The target was ScpB, a subunit of the SMC-Scp complex from Acetobacter, possibly represented here by just one domain. Its binding site spanned helical surfaces and neighbouring loops and strands, mixing hydrophobic patches with polar and acidic side chains.

Target sequence: MADILLQTIRLAEALLFRGPGVVPATTLARALGPDVDISAVMQVVAERTSGLGFELVPVGDGWMFRTAADPGEALLTAT

The binder was an antibody Fv, with its heavy chain (HC) and light chain (LC) each numbered sequentially.

Starting design: VH: QVQLQQSGADLVRPGASVKLSCTASGFTYTFNDIHWVKQRPEQGLEWIGRIDFFFGIIKYAPKFQDKATLTADTSSNTAYLQLSSLTSEDTAVYYCGRGSFLDSWGQGTTLTVSS VL: DIVMTQSQKLMSTSVGDRVSITCKASQIVLFLLAWYQQKPGQSPKPLIYLASRRYTGVPDRFTGSGSGTDFTLTINNVQSDDLADYFCLQLFFLPNTFGAGTKLELK

Co-folded model of the target and the binder:
């Protein structure tokens, strides 16, 4: 059971790393399932990747990773 | 540090509705959820739901799905909890909390429902 | 709904003691668990997130441990300022659910 739940978090990470674009929040929510709190999982993902030089940011209707040293992209994700 | 300011205490009659507010200052770029929590002395803390200011996604605990309505005004960084068809069971302190893990809490709003 | 059980409603202690407050989830929640402190007339104060990580400003004498279903908040060298109610919260599943609380009082 714990291994299946950990794979849920890893699936969210894999979806976010697979492409350079924004992953819609609805896509992540579908992958995680209706009973899982997406907000908490995204916070876990953000904390696990912050030591790797990436940051998880909300963009449009979803989330994406970007390099942590890019303040210009942080501005774009705020709009 | 993020601060959450809640609306003042309210005294209402059974059957009425009430709208409680929670205004945030210093919102961060990510994880701008506002949670609502009910506290009664004998019942402890109960999670009502959360609203995400960025995406507008709302989640309710099933117990509160027909009682509570969560809304937000992003221009004023204010979240609202509307409680309908009030009964004595709705008498409680209501807290708002910010972030995925409720890392900041408002001061609480005391609601009293009395005939 | 995930039931979070804090089996001891009340614990009596003395300044300088070590106390352990337990919280058990009715199913596995991994490490997505937080601890809060609440004093009478005050809002909850966050202590621990992700089972074991202290928030900034929380004294080192507070430690969180556990994963899966069994979690512990340990307070080393209890101070009078630590006498309060303590709640756990699981955050992996919706709805998020609190434990019923453990009151720590001076003996």
């Amino acid at each position: 059971m714990a291994d299946i739940l950990l794979q849920t978090i890893r699936l969210a990470e894999a979806l976010l790393f697979r492409g350079p674009g924004v992953v819609p929040a609805t896509t992540l929510a579908r992958a995680l399932g209706p009973d899982v709190d997406i907000s908490a999982v995204m916070q876990v993902v953000a904390e696990r990747t912050s030591g790797l030089g990436f940051e998880l940011v909300p963009v449009g209707d979803g989330w994406m990773f970007r390099t942590a040293a890019d303040p210009g992209e942080a501005l774009l994700t705020a709009t | 540090q993020v601060q959450l300011q809640q609306s003042g205490a309210d005294l209402v009659r059974p059957g009425a509705s009430v709208k409680l507010s929670c205004t945030a200052s210093g919102f961060t770029y990510t994880f701008n959820d506002i949670h609502w929590v009910k506290q009664r002395p004998e019942q402890g803390l109960e999670w009502i739901g959360r609203i995400d200011f960025f995406f507008g996604i709302i989640k309710y605990a099933p117990k509160f799905q027909d009682k509570a309505t969560l809304t937000a005004d992003t221009s004023s960084n204010t979240a609202y909890l509307q409680l309908s068809s009030l009964t004595s069971e709705d008498t409680a302190v209501y807290y708002c909390g910010r972030g995925s893990f409720l890392d900041s809490w408002g001061q609480g709003t005391t609601l009293t429902v009395s005939s | 709904d995930i039931v979070m059980t804090q089996s001891q409603k009340l614990m009596s202690t003395s300044v300088g003691d070590r106390v352990s407050i337990t919280c058990k989830a009715s199913q596995i929640v991994l490490f997505l668990l937080a601890w809060y402190q609440q004093k009478p007339g005050q809002s909850p104060k966050p202590l621990i997130y992700l089972a074991s990580r202290r928030y900034t400003g929380v004294p080192d004498r507070f430690t969180g441990s556990g994963s899966g279903t069994d979690f512990t908040l340990t307070i080393n060298n209890v101070q009078s300022d630590d006498l309060a109610d303590y709640f756990c919260l699981q955050l992996f599943f919706l709805p998020n659910t609190f434990g019923a609380g453990t009151k720590l009082e001076l003996k």

Binder residues carry an HC or LC label, and unlabelled residues belong to the target. All structures and outcomes were model predictions, which experiments might not bear out.

## Round 1: HC R50F and LC L94I

HC Arg50 formed a salt bridge with Asp37, while LC Leu94 touched Val36 and Asp37 and shared a backbone hydrogen bond with Asp35. The predicted effect of replacing both was strongly negative. No reliable pose emerged. Losing the salt bridge was a plausible cause, but neither replacement was tested alone.

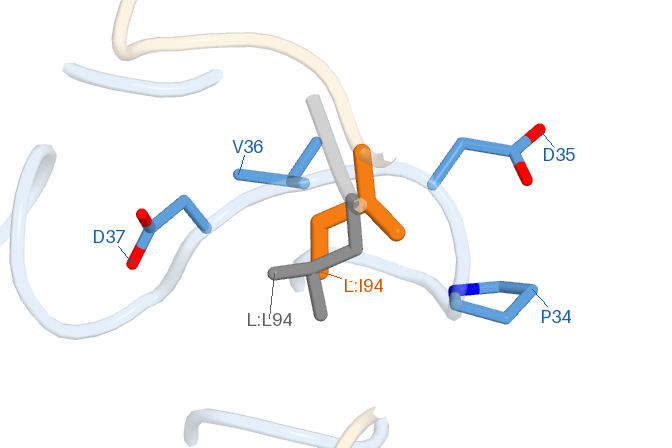
LC L94I near Pro34, Asp35, Val36 and Asp37, with the old side chain gray, the new one orange and target residues blue. These views use one predicted model apiece and draw its polar contacts as dashes; the text follows the consensus of the predictions, so the two can differ.

## Round 2: HC S100A

HC Ser100 hydrogen-bonded to Ser39, including its backbone, and rested against Gln43. The alanine variant's predicted binding paralleled that of the starting design, which was retained. Alanine touched both residues and HC Arg50 gained a hydrogen bond to Ser39, suggesting that the binder's hydroxyl was dispensable.

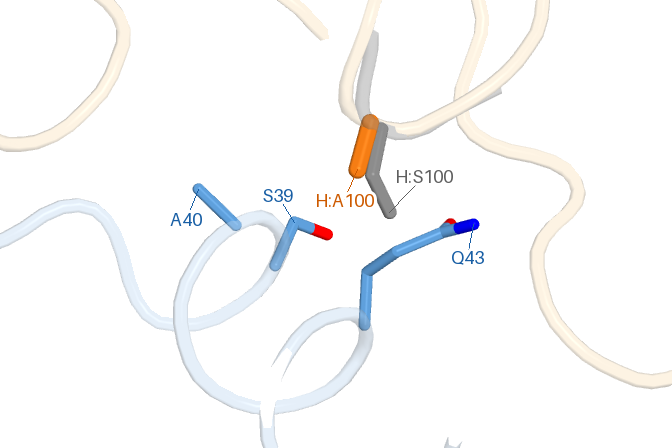
HC S100A beside Ser39, Ala40 and Gln43.

## Round 3: HC D33E

This replacement lengthened HC Asp33, a hydrogen-bond partner of Ser39. The prediction for binding was unfavorable. Glutamate kept the bond, while LC Phe93 lost Val36 and LC Phe92 gained Thr8. These shifts did not clearly explain the decline.

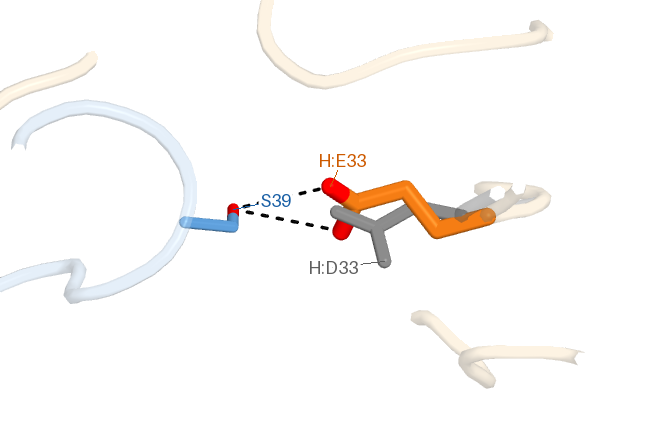
HC D33E beside Ser39.

## Round 4: LC Y49D

Aspartate replaced the framework residue LC Tyr49, which only grazed Glu47. Against the best design so far, computed binding was worse. Aspartate made no lasting contact, and the contacts of LC Leu30 with Ala2 and LC Phe93 with Val36 disappeared. A negative charge near Glu47 may have been repelled.

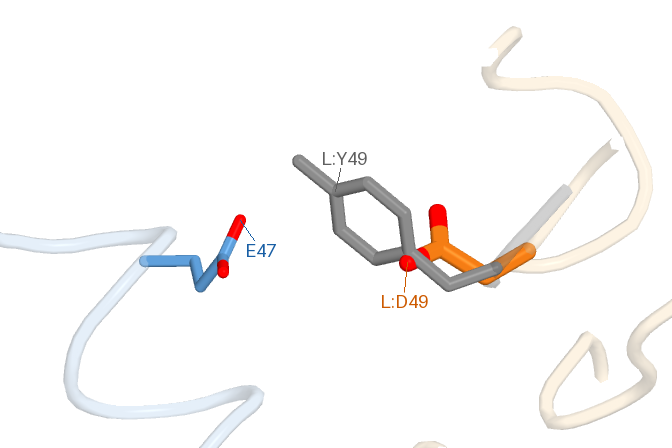
LC Y49D near Glu47.

## Round 5: HC D33L

Leucine removed the carboxylate through which HC Asp33 bonded to Ser39. The modelled effect on binding was neutral, and aspartate stayed. Leucine lay against Ser39, which exchanged a hydrogen bond from HC Ser100 for one from HC Arg50, while HC Ser100 gained a bond to Gln43. This polar network seemed able to rearrange at little cost.

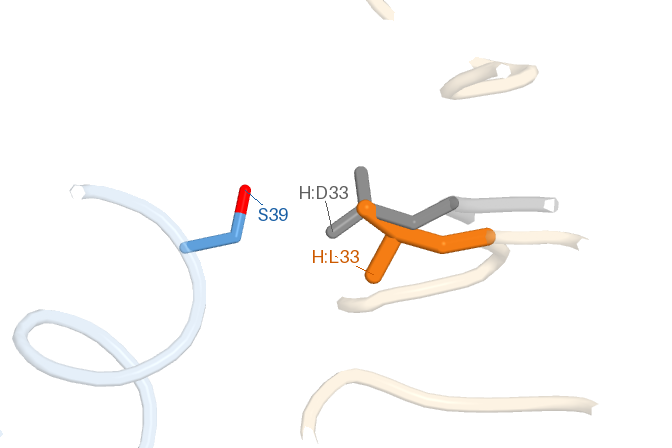
HC D33L beside Ser39.

## Round 6: LC L32Y

Tyrosine replaced LC Leu32, which sat against Ala40 and Val44. In predicted binding, the variant outperformed the starting design and became the best design so far. Tyrosine kept both contacts and added Val41, while LC Leu50 reached Val44 and LC Phe92 reached Ile9. The larger ring probably covered this hydrophobic helix face more fully.

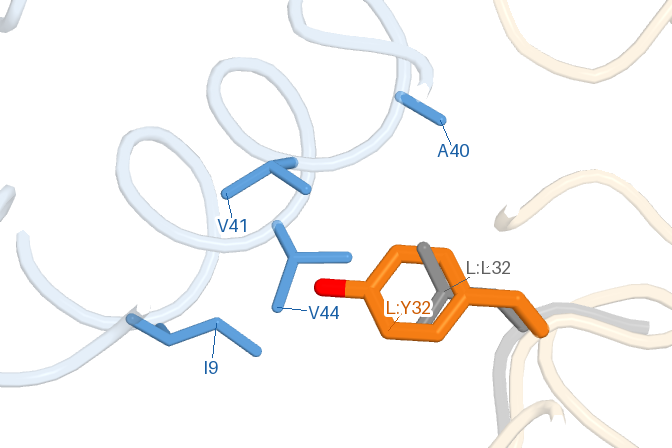
LC L32Y among Ile9, Ala40, Val41 and Val44.

## Round 7: HC F55P and LC L94R

HC Phe55 covered Pro58, Asp61, Gly62 and Trp63, and LC Leu94 touched Asp37 and bonded to the Asp35 backbone. The paired replacements were predicted to be highly unfavorable. The complex could not be placed with confidence. Losing the ring, constraining the HC loop or introducing a long charged side chain could each have contributed.

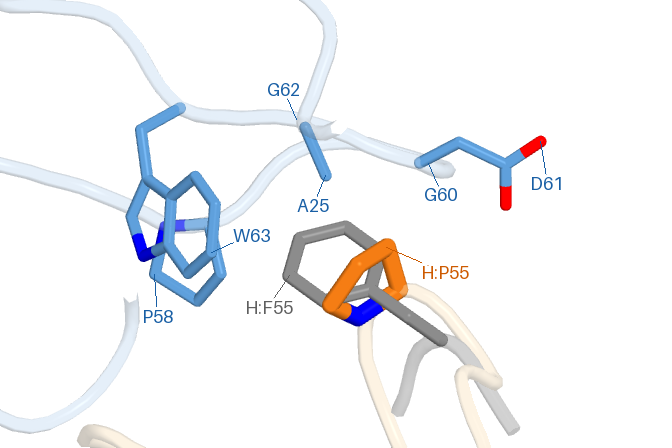
HC F55P near Ala25, Pro58, Gly60, Asp61, Gly62 and Trp63.

## Round 8: LC I28G and LC Y32F

LC Ile28 touched Met1, Ala2 and Leu5, and LC Tyr32 covered Ala40, Val41 and Val44. With both replaced, computed binding was worse than for the best design so far. Glycine merely brushed Leu5, whereas phenylalanine kept tyrosine's contacts and added Ile9. That suggested a cost from losing isoleucine's packing, though the missing hydroxyl could also have mattered.

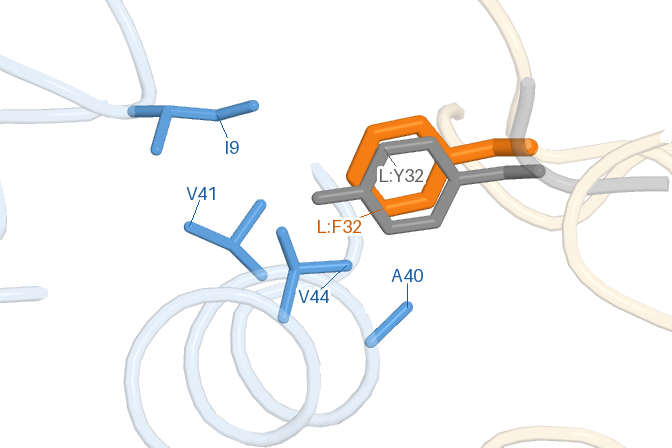
LC Y32F among Ile9, Ala40, Val41 and Val44.

## Round 9: HC S100K and LC I28F

HC Ser100 now hydrogen-bonded to Ser39 and Gln43 and touched Ala40, while LC Ile28 met Met1, Ala2 and Leu5. Enlarging both had a strongly negative predicted effect on binding. No trustworthy pose remained. Lysine may have crowded a space that suited serine or alanine, but its role could not be separated from phenylalanine's.

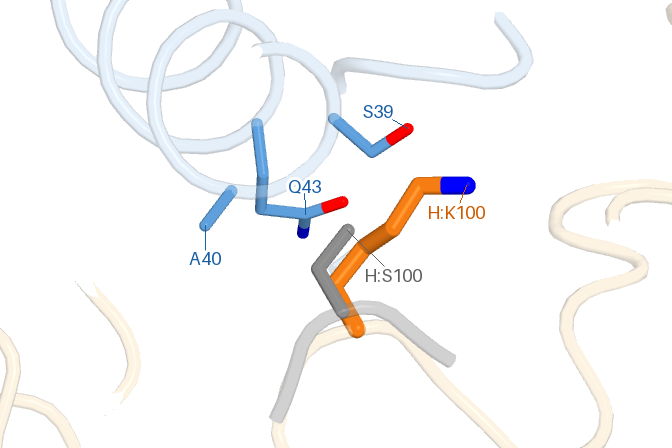
HC S100K beside Ser39, Ala40 and Gln43.

## Round 10: HC F101L

Leucine replaced HC Phe101, which leaned on Ala40 and Gln43. The variant's expected binding roughly matched the best design so far, and it was not adopted. Leucine preserved both contacts, so an aromatic ring appeared unnecessary here.

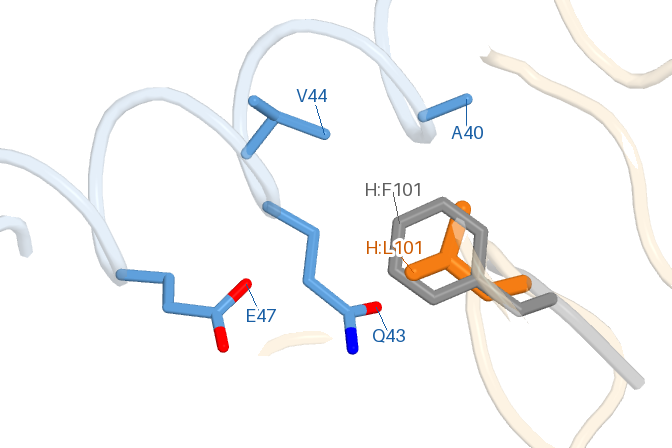
HC F101L near Ala40, Gln43, Val44 and Glu47.

## Round 11: HC D33G and LC L30R

HC Asp33 bonded to Ser39, and LC Leu30 nestled against Ala2, Leu5 and Leu6. The prediction for this pair of replacements was very unfavorable. Without a dependable pose, the cause stayed uncertain. Arginine may have put charge against a hydrophobic patch, or glycine may have loosened its loop.

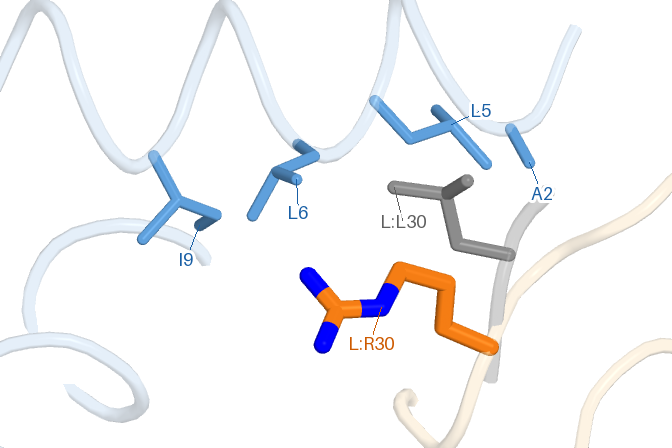
LC L30R near Ala2, Leu5, Leu6 and Ile9.

## Round 12: HC G99N and LC F92L

HC Gly99 had no consistent target contact. LC Phe92 touched Leu5, Ile9, Val36 and Val41 and shared a backbone hydrogen bond with Asp37. Against the best design so far, the double replacement was computed to bind better, and it was carried forward alongside LC L32Y.

Asparagine lay against Gln43 and hydrogen-bonded to it, while leucine kept only Leu5 and the backbone bond. HC Asp33 and HC Ser100 released Ser39, which bonded to HC Arg50 instead. HC Ser100 gained a bond to the Ala40 backbone, and HC Phe101 reached Val44. The reorganized bonding may have outweighed the lost packing, but neither replacement could be credited alone.

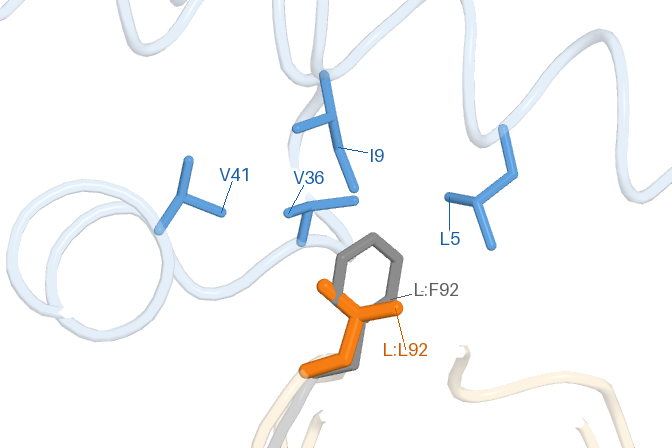
LC F92L among Leu5, Ile9, Val36 and Val41.

## Round 13: HC S100A and LC N96Q

HC Ser100 touched Ala40 and bonded to its backbone, while using its own backbone to bond to Gln43. LC Asn96 scarcely reached Asp37. The replacements' predicted effect was neutral, and neither was kept. Alanine lost only the Ala40 hydrogen bond and glutamine remained marginal, again suggesting that the serine hydroxyl added little.

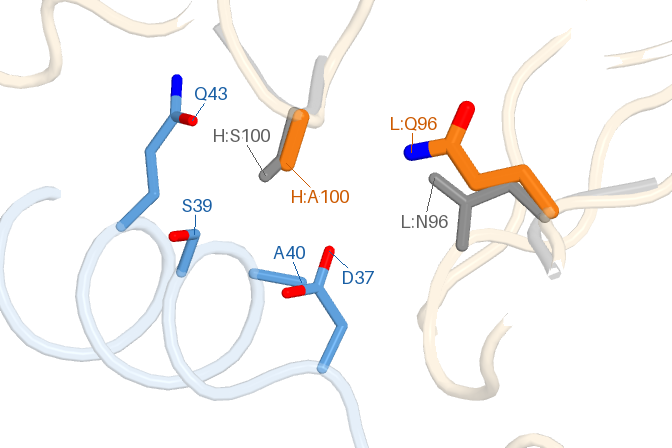
HC S100A and LC N96Q near Asp37, Ser39, Ala40 and Gln43.

## Round 14: LC L30P

Proline replaced LC Leu30, which by now rested on Leu5. The variant underperformed the best design so far in modelled binding. Proline touched Leu6 instead, so losing Leu5 or restricting the loop's backbone may have been responsible.

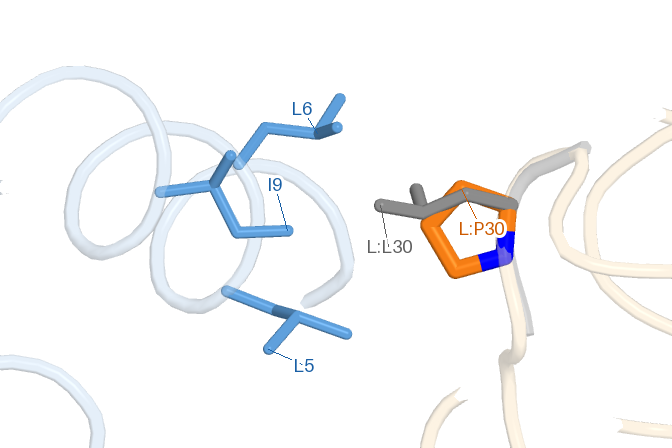
LC L30P near Leu5, Leu6 and Ile9.

## Round 15: LC L92H

Histidine replaced LC Leu92, which contacted Leu5 and bonded to the Asp37 backbone. The predicted effect on binding was severely unfavorable. No convincing pose was found. Since both phenylalanine and leucine had been accommodated, histidine's polarity probably suited this hydrophobic patch poorly.

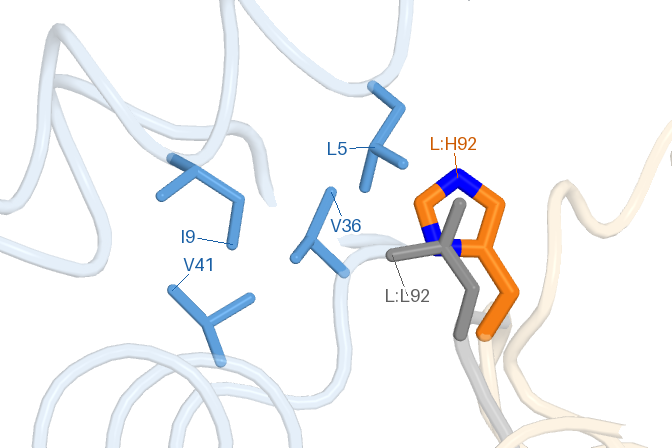
LC L92H among Leu5, Ile9, Val36 and Val41.

## Round 16: HC F31R and HC N99D

HC Phe31 fitted against Met42, Gln43, Ala46 and Trp63, and HC Asn99 bonded to Gln43. With charged residues at both positions, computed binding was worse than for the best design so far. Arginine held no stable contact, and aspartate only skimmed Gln43. Either loss could have mattered, and renewed bonds to Ser39 apparently did not compensate.

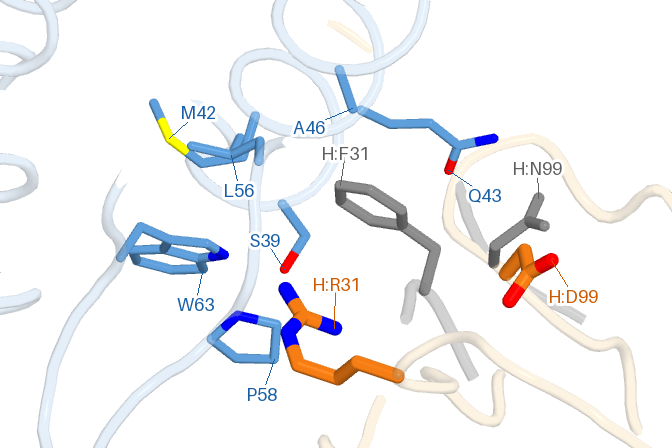
HC F31R and HC N99D near target residues including Met42, Gln43, Ala46 and Trp63.

## Round 17: LC L30I

LC Leu30, lying against Leu5, was exchanged for its isomer. The expected effect on binding was neutral, so leucine stayed. Isoleucine retained Leu5 and added Leu6. Together with the proline result, this suggested that reaching Leu6 offered little by itself.

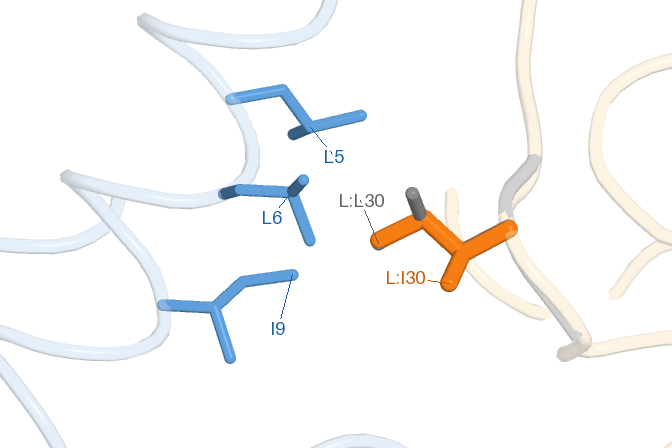
LC L30I near Leu5, Leu6 and Ile9.

## The resulting design

The best design overall came from round 12 and carried HC G99N, LC L32Y and LC F92L. It was predicted to bind better than the start, with moderate confidence in its interface.

Final design: VH: QVQLQQSGADLVRPGASVKLSCTASGFTYTFNDIHWVKQRPEQGLEWIGRIDFFFGIIKYAPKFQDKATLTADTSSNTAYLQLSSLTSEDTAVYYCGRNSFLDSWGQGTTLTVSS VL: DIVMTQSQKLMSTSVGDRVSITCKASQIVLFYLAWYQQKPGQSPKPLIYLASRRYTGVPDRFTGSGSGTDFTLTINNVQSDDLADYFCLQLLFLPNTFGAGTKLELK

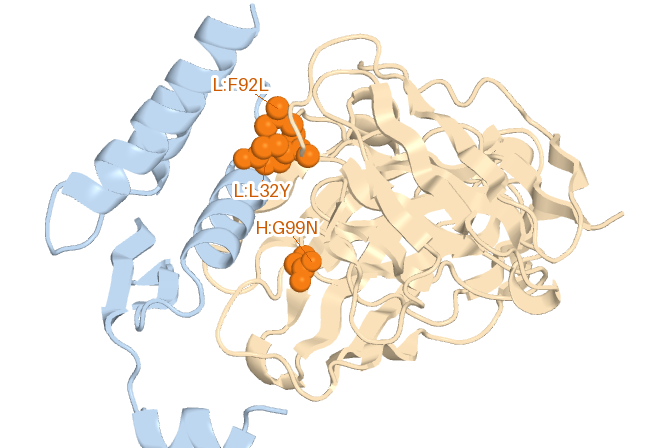
The final complex, with the target pale blue, the binder pale orange and the side chains changed from the start as orange spheres.

The predictions favored hydrophobic coverage of the target's helices: tyrosine at LC 32 over Ala40, Val41 and Val44, leucine or isoleucine at LC 30, and a nonpolar residue at LC 92 against Leu5. LC Ile28 near Ala2, HC Phe31 near Met42 and Trp63, and HC Phe55 near Pro58 also seemed worth keeping, though they were changed only in pairs.

Around that packing, the favored design matched Gln43 with HC Asn99, Asp37 with HC Arg50, and Glu47 with LC Tyr49 and the untested LC Arg53. The backbones of LC 92 and LC 94 held Asp37 and Asp35. There was room for alanine at HC 100 and, in earlier designs, leucine at HC 33 or HC 101.

The predictions argued most directly against histidine at LC 92, followed by proline at LC 30, aspartate at LC 49 and glutamate at HC 33. More tentatively, the paired replacements disfavored putting charged residues in place of hydrophobic contacts or a bulky side chain at HC 100.